# Nanobody side chains at the surface of ribosomal protein uL5

A phenylalanine in a charged loop marked the site on this target, the large ribosomal subunit protein uL5 from a Planctomycetota bacterium. The site also included the N-terminal strand, a helix and a loop near the C-terminus.

Target sequence: MTTATLQKSIKELYNEQLPEVLKKHGITNKLAGPRIEKICLSMGVGRAIADGQILNVVSEHLTLLAGQKAAVTKAKKAVANFRSRIGVKIGARVTLRGERMWSFLDRLIHLAIPRIKDFRGVSPKGFDAQGNYNLGLREQALFHEIQLEKLEHNQGLNITVVIANSNEAISFDLLKALHMPFRDTAAAK

Starting nanobody: QVQLAETGGGLVQPGGARTLSCAASESLFSINTMGWYRQAPGKPRELVAEIVGEGFPNYGDSLKGRFTISRDNAANTVNLQMNNLAPEDTALYYCNARVYRSDRRIVYWGQGTQVTVSS

In silico complex, binder last:
């Protein structure tokens, strides 16, 4: 007979899997080991002219995803082939920590990623030398909170998972243990 | 509720092959992730393979390319092709389906099908 259980939270899975990741990498002191610190979300307006209404929509969507108010981002210097000037609003960002971070990571891995059309895996090359992971999604509507009828334009979402006390190999194993579906770069699949 | 039916277990010699199949009672389009876990005696249950979304395979670490998961929309099944089986692959293999709703995330497990690799 088929049984049903509630899905373990991503934070619970992280706490269960961390010891095996530490062991694999020879880390005996948990305090010296990797720690998912924060998740930075950003959306840019991909147009030559920032429309105040589009920017308000982008900011509202990012706030809904985060569960906290997003900050508007502004241009720091003029772009020669663009109508942008210093101080012109060009997008929004928010930084998630604590429970909001874990909630977002859960929704990313379990809800948003499975909804990607023609999904070919997330890139294992998105890591920097410090072990932070960068992921771009073409559509914010992959998240349940964003309703399609409110969306005038499809806007990309940039996601950075900041992992302290880490490197590429450790962070890869950590995110893979959380079921992040990395593409296999060694084989054609 | 989702019902899962596993088939394909049994005894196999080392180096042999076997295909496990899991049929779901609901359309695969209503299931967020479906796949296979295994549990050897005295060990925790571990991910073998799963299909994410429309058909992306996500494999556990220890398989080394010997296993292939696939989705058959016409049969409403997820299949696990296991090649070059070794005694360490002996385990109870569970079909798993993760069905996520806005306020609830439910994981369904089949009863399991035994795969035994022995000479």
């Amino acid at each position: 007979m088929t049984t049903a259980t509630l899905q373990k939270s991503i934070k619970e899975l992280y706490n269960e899997q961390l010891p095996e990741v530490l062991k694999k990498h020879g880390i005996t002191n948990k305090l010296a080991g990797p720690r998912i610190e924060k998740i930075c979300l950003s959306m840019g307006v991909g147009r030559a002219i920032a429309d105040g209404q589009i920017l308000n929509v982008v900011s509202e969507h990012l706030t809904l995803l985060a569960g906290q108010k997003a900050a508007v981002t502004k241009a720091k210097k003029a772009v020669a082939n663009f109508r942008s000037r210093i101080g012109v609003k060009i997008g929004a960002r928010v930084t998630l920590r604590g429970e909001r971070m874990w909630s977002f990571l859960d929704r990313l891995i379990h809800l948003a990623i499975p909804r990607i059309k023609d999904f070919r895996g997330v890139s294992p090359k998105g890591f920097d030398a410090q072990g932070n992971y960068n992921l771009g999604l073409r559509e914010q509507a992959l998240f349940h909170e964003i309703q399609l009828e409110k969306l005038e334009h499809n806007q990309g979402l940039n996601i950075t998972v900041v992992i302290a006390n880490s490197n590429e190999a450790i962070s890869f194993d950590l995110l893979k243990a959380l079921h992040m579906p990395f593409r296999d770069t060694a084989a054609a699949k | 509720q989702v019902q899962l039916a596993e088939t394909g277990g049994g005894l196999v010699q080392p180096g042999g092959a076997r295909t496990l199949s899991c049929a779901a009672s609901e359309s695969l389009f209503s299931i967020n992730t479906m796949g296979w876990y295994r549990q050897a005696p005295g060990k925790p249950r571990e991910l073998v393979a799963e299909i994410v979304g429309e058909g992306f395979p996500n494999y556990g670490d220890s398989l080394k390319g010997r296993f292939t998961i696939s989705r058959d929309n016409a049969a409403n099944t997820v299949n696990l092709q296991m090649n070059n089986l070794a005694p360490e692959d002996t385990a109870l293999y569970y079909c798993n389906a993760r069905v996520y709703r806005s306020d609830r995330r439910i994981v369904y497990w089949g009863q399991g099908t035994q795969v035994t690799v022995s000479s």

Both chains are numbered sequentially, without an antibody numbering scheme. All structures and binding effects here were computed, and none has been tested experimentally. Each variant was made from, and compared with, the baseline, meaning the best design up to that point.

Variant 1. Combining F56Y and N58F in CDR2 with I106L in CDR3 was predicted to be deleterious. The binder's F56 had rested against target F119, R120, G121 and P181, its N58 against target P181, and its I106 had only grazed the target's N-terminal strand. No reliable pose emerged, so no single swap could be blamed.

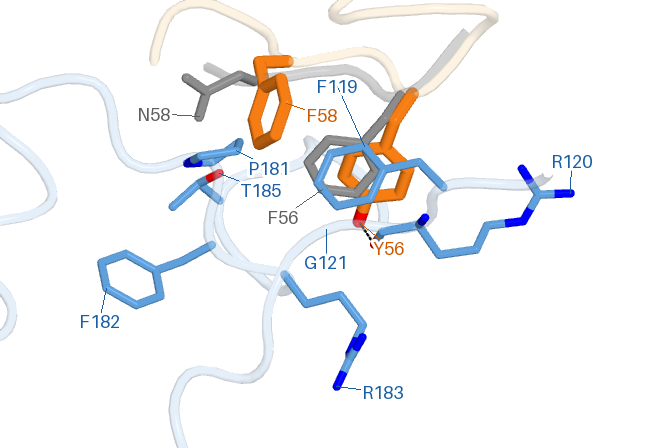
F56Y and N58F near target F119, R120 and P181, with old side chains gray, new ones orange and target residues blue. The close-ups each come from a single predicted structure, whose polar contacts are dashed; a bond that most other predictions lack is treated as absent in the text.

Variant 2. N58F, Y100G and Y108N together were predicted to be strongly deleterious, and the complex could not be modeled with confidence. The binder's Y100 had hydrogen-bonded to target Q7 and lain against H110 and L111, while its Y108 covered target T2 and A4. Removing both rings plausibly cost much of CDR3's contact surface.

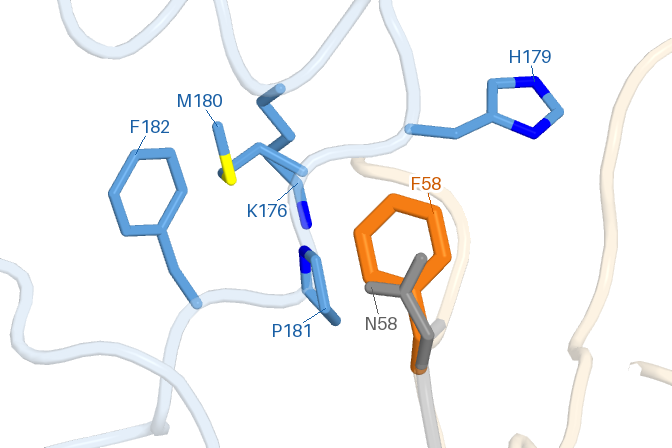
N58F, overlaid on the baseline pose, near target H179 and P181.

Variant 3. Y108V alone was predicted to be strongly deleterious. This CDR3 tyrosine had packed against target T2 and A4, and without it the binding mode became uncertain. A short, branched valine probably could not cover the strand as the flat ring had.

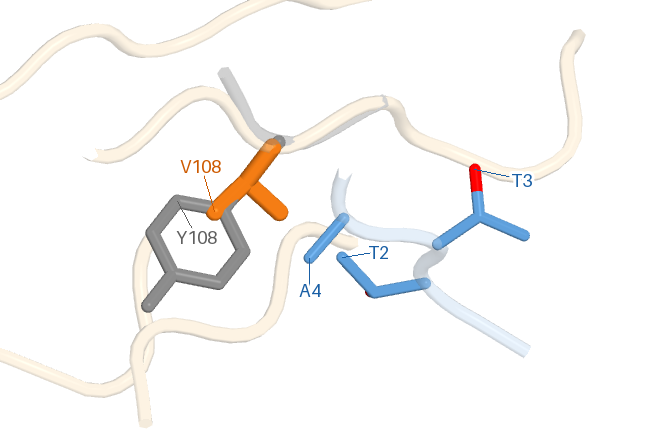
Y108V, overlaid on the baseline pose, beside target T2, T3 and A4.

Variant 4. A strongly deleterious effect was predicted for N32A, Y100I and R105F, with no dependable pose. The binder's N32, in CDR1, had only brushed the target helix. Its R105, however, had formed a salt bridge with target D106, and its Y100 a hydrogen bond with target Q7. Neither nonpolar replacement could supply those bonds, which may explain the loss.

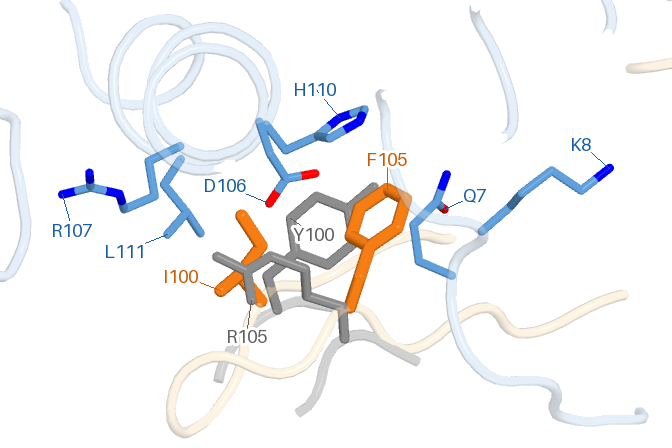
R105F and Y100I, overlaid on the baseline pose, near target Q7, D106 and H110.

Variant 5. G55R, N58K and V107Q were predicted to be strongly deleterious as a set. The binder's G55 had made no stable contact, its N58 had touched target P181, and its V107 had paired backbone to backbone with target T5. With no trustworthy model of the new complex, the cause stayed unclear.

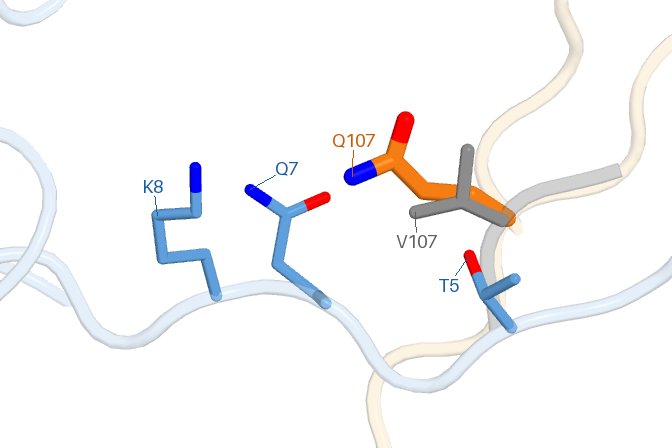
V107Q, overlaid on the baseline pose, near target T5 and Q7.

Variant 6. N58R with V107Q was predicted to be beneficial. The binder's Q107 kept the backbone pairing with target T5 and added another hydrogen bond to it, while the longer R58 reached target H179 as well as P181. Elsewhere, binder N32 bonded to the backbone of target H110, though binder R98 and Y100 lost their hydrogen bonds to target H179 and Q7, respectively. Either swap could have supplied the gain, and both entered the baseline.

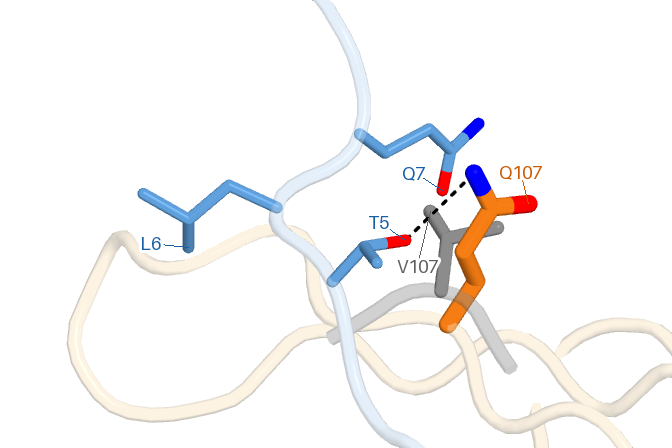
V107Q beside target T5, L6 and Q7.

Variant 7. On its own, F56Y was predicted to be deleterious. The binder's tyrosine gained a hydrogen bond to the backbone of target F182 and still touched F119 and R120, but lost the packing against G121, P181 and R183. Accommodating the hydroxyl apparently cost more in fit than the new bond returned.

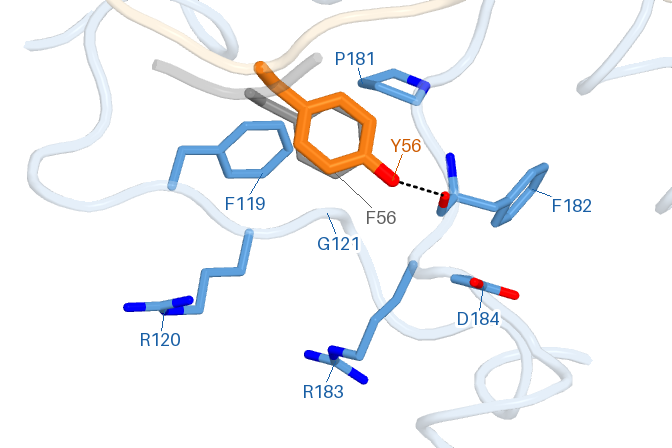
F56Y among target F119, R120, G121, P181 and F182.

Variant 8. Y108W was predicted to be strongly deleterious and gave no credible pose. Since both valine and tryptophan had fared badly here, the surface at target T2 and A4 seemed to suit tyrosine's particular size and shape.

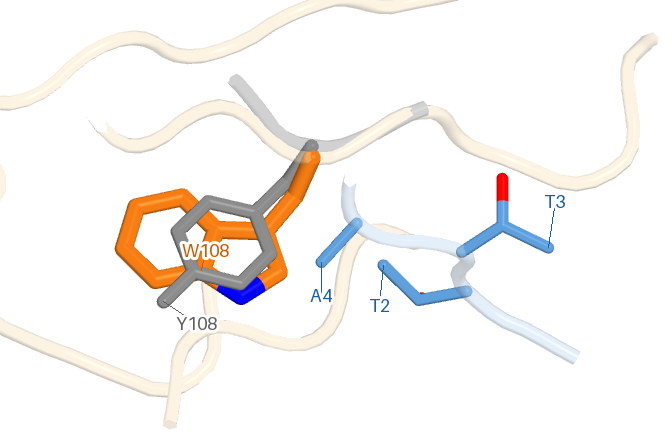
Y108W, overlaid on the baseline pose, beside target T2, T3 and A4.

Variant 9. For G55F with R98K, the predicted effect was strongly deleterious. The binder's G55 had lacked a lasting contact, and its R98, in CDR3, had leaned on target Q7. The variant could not be placed reliably, and those sparse contacts did not explain why.

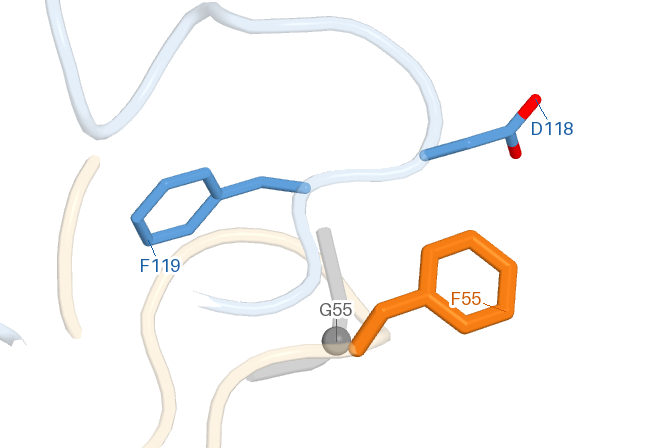
G55F, overlaid on the baseline pose, near target D118 and F119.

Variant 10. N32L, Y100W and R105Y were jointly predicted to be strongly deleterious, leaving the pose uncertain. All three binder positions had faced the target helix: N32 bonded to the backbone of H110, Y100 lay along R107, H110 and L111, and R105 paired with D106. Crowding and lost polar bonds were both plausible causes.

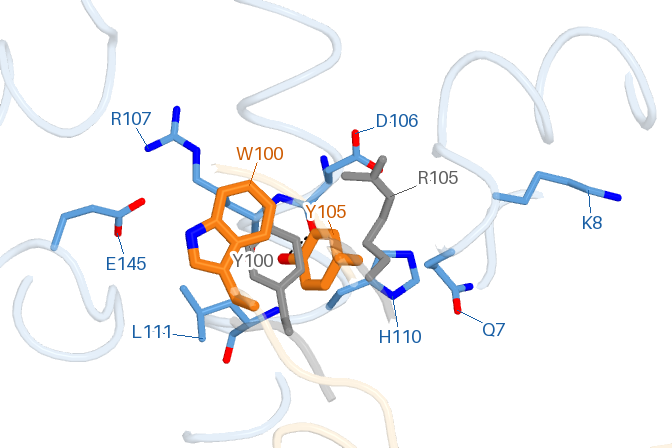
R105Y and Y100W near target Q7, D106, R107 and H110.

Variant 11. The pair V52G and I106V was predicted to be strongly deleterious, with no convincing pose. The binder's V52, in CDR2, had packed against target P114 and F119, whereas its I106 made only glancing contact. Losing V52's nonpolar side chain was the likelier cause, though this variant did not isolate it.

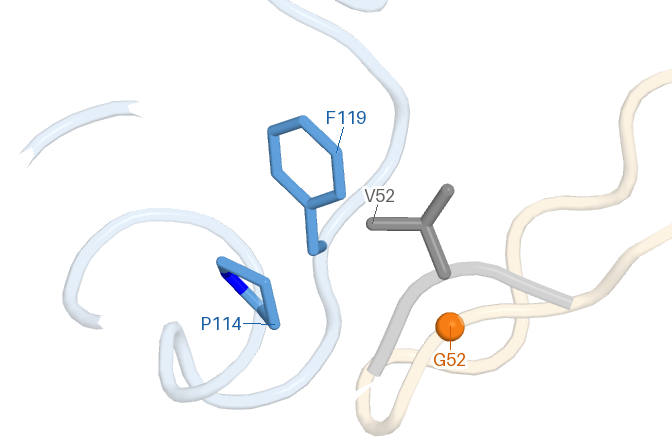
V52G, overlaid on the baseline pose, near target P114 and F119.

Variant 12. R58I was predicted to be beneficial and was carried into the baseline. The binder's isoleucine gave up contact with target H179 but stayed against P181, and binder F56 gained contact with target F182. A compact nonpolar side chain may have suited the proline ring and let the neighboring phenylalanine settle.

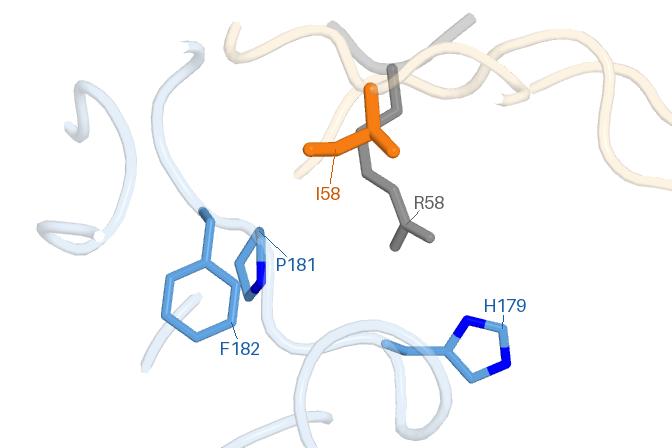
R58I beside target H179, P181 and F182.

Variant 13. The single swap N32V was predicted to be strongly deleterious. Valine touched target P114 just as asparagine had, and the only contact lost was between binder Q107 and target Q7. The contacts did not account for so large an effect.

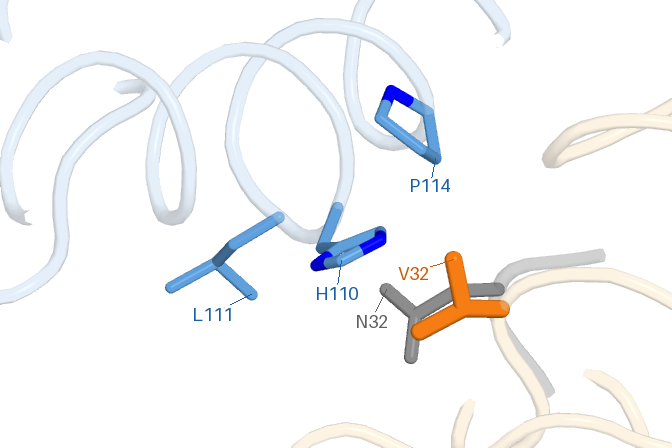
N32V near target H110, L111 and P114.

Variant 14. Together, P57L, I58R and R98K were predicted to be beneficial. The binder's R58 now hydrogen-bonded to the backbone of target H179, K98 kept arginine's contact with target Q7, and L57, like the proline, made no stable contact. Binder G55 and F56 gained backbone bonds to target F119, and binder R104 met target L6, while binder R105 lost its salt bridge to target D106. Removing proline may have freed CDR2 to pair with the target loop, but no swap was tested alone. All three joined the baseline.

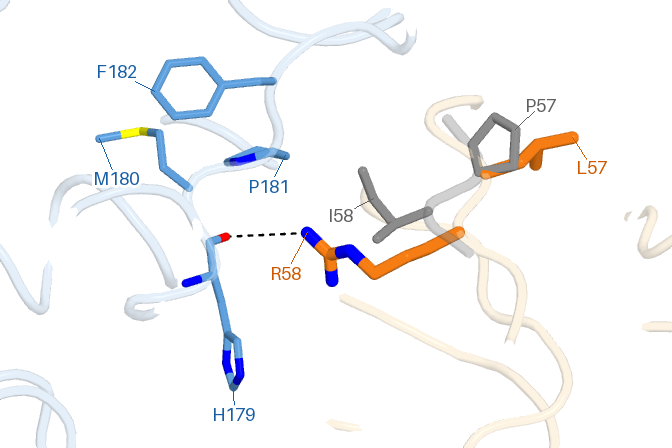
I58R and P57L near target H179, M180 and P181.

Variant 15. V52G by itself was predicted to be strongly deleterious, again without a reliable pose. Glycine removed the binder side chain that had sat against target P114 and may also have loosened CDR2. This supported the reading of variant 11.

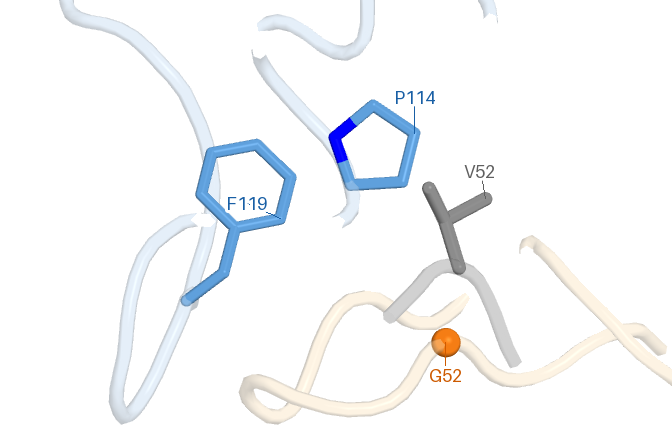
V52G, overlaid on the baseline pose, beside target P114 and F119.

Variant 16. F56E, Q107L and Y108R were predicted to be strongly deleterious in combination, and no firm pose was found. The binder's F56 had lain between the target's F119 and P181 loops, while its Q107 and Y108 followed the N-terminal strand. Replacing both rings with charged side chains probably disrupted packing in both regions.

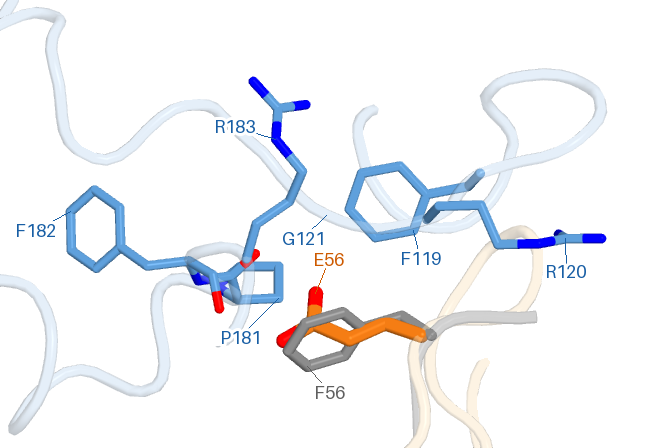
F56E, overlaid on the baseline pose, among target F119, R120, P181 and F182.

Variant 17. G55F alone was predicted to be neutral, so the baseline stayed. The new ring lay against target D118 and R120, and binder E54 no longer sat close to the like-charged D118. However, the backbone bonds from binder positions 55 and 56 to target F119 disappeared. Gains and losses seemed to cancel.

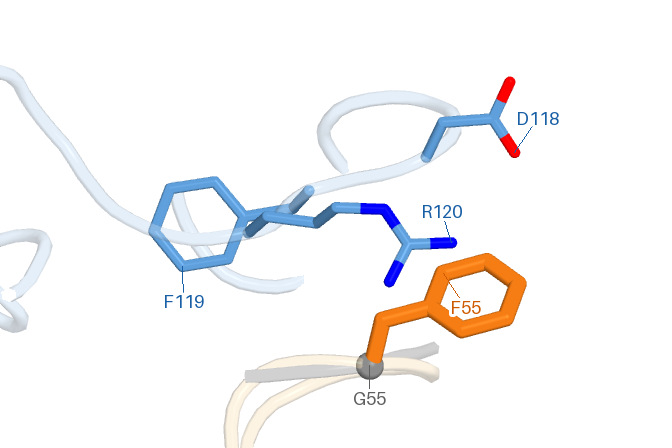
G55F beside target D118, F119 and R120.

Variant 18. G53D with Y108N was predicted to be strongly deleterious and yielded no dependable pose. The binder's G53 had scarcely reached target P114, and its Y108 had covered target T2 and A4. The result matched the other losses of this tyrosine, though the added charge in CDR2 may have contributed.

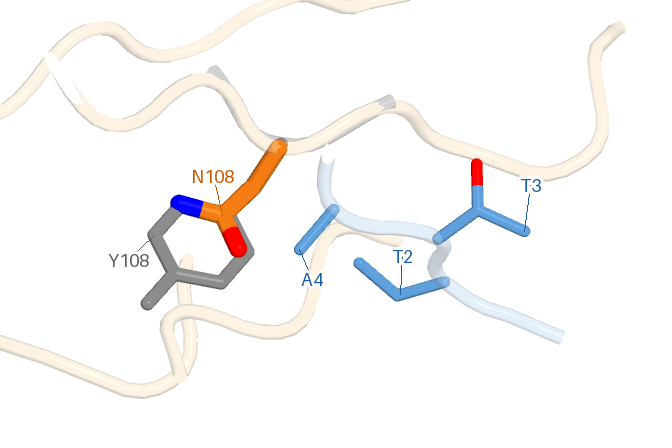
Y108N, overlaid on the baseline pose, beside target T2, T3 and A4.

The best design overall was variant 14, which differed from the start by P57L, N58R, R98K and V107Q. It was predicted to be a large improvement, with moderate confidence in the modeled interface.

Final nanobody: QVQLAETGGGLVQPGGARTLSCAASESLFSINTMGWYRQAPGKPRELVAEIVGEGFLRYGDSLKGRFTISRDNAANTVNLQMNNLAPEDTALYYCNAKVYRSDRRIQYWGQGTQVTVSS

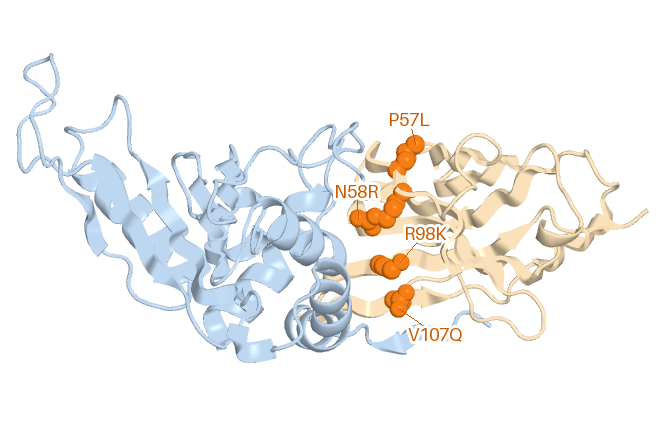
The final complex, with the target pale blue, the binder pale orange and the side chains changed from the start as orange spheres.

The predictions favored a binder that paired its backbone with two stretches of the target. Binder R105, Q107 and W109 ran along target Q7, T5 and T3, while binder G55 and F56 bonded to target F119. Around these pairings, single swaps supported keeping the binder's tyrosine at 108 over target T2 and A4, phenylalanine at 56 between the F119 and P181 loops, and valine at 52 and asparagine at 32 against target P114. Binder Y100 and R105 covered the target helix, although they were only changed alongside other residues.

Binder position 58 was more accommodating: isoleucine was favored against target P181 in one background, and arginine bonded to target H179 in the best design. Polar glutamine suited binder position 107, though its benefit was never isolated. The predictions argued against resizing Y108, stripping the side chain from V52, putting valine at 32 or trading F56's close packing for a hydroxyl.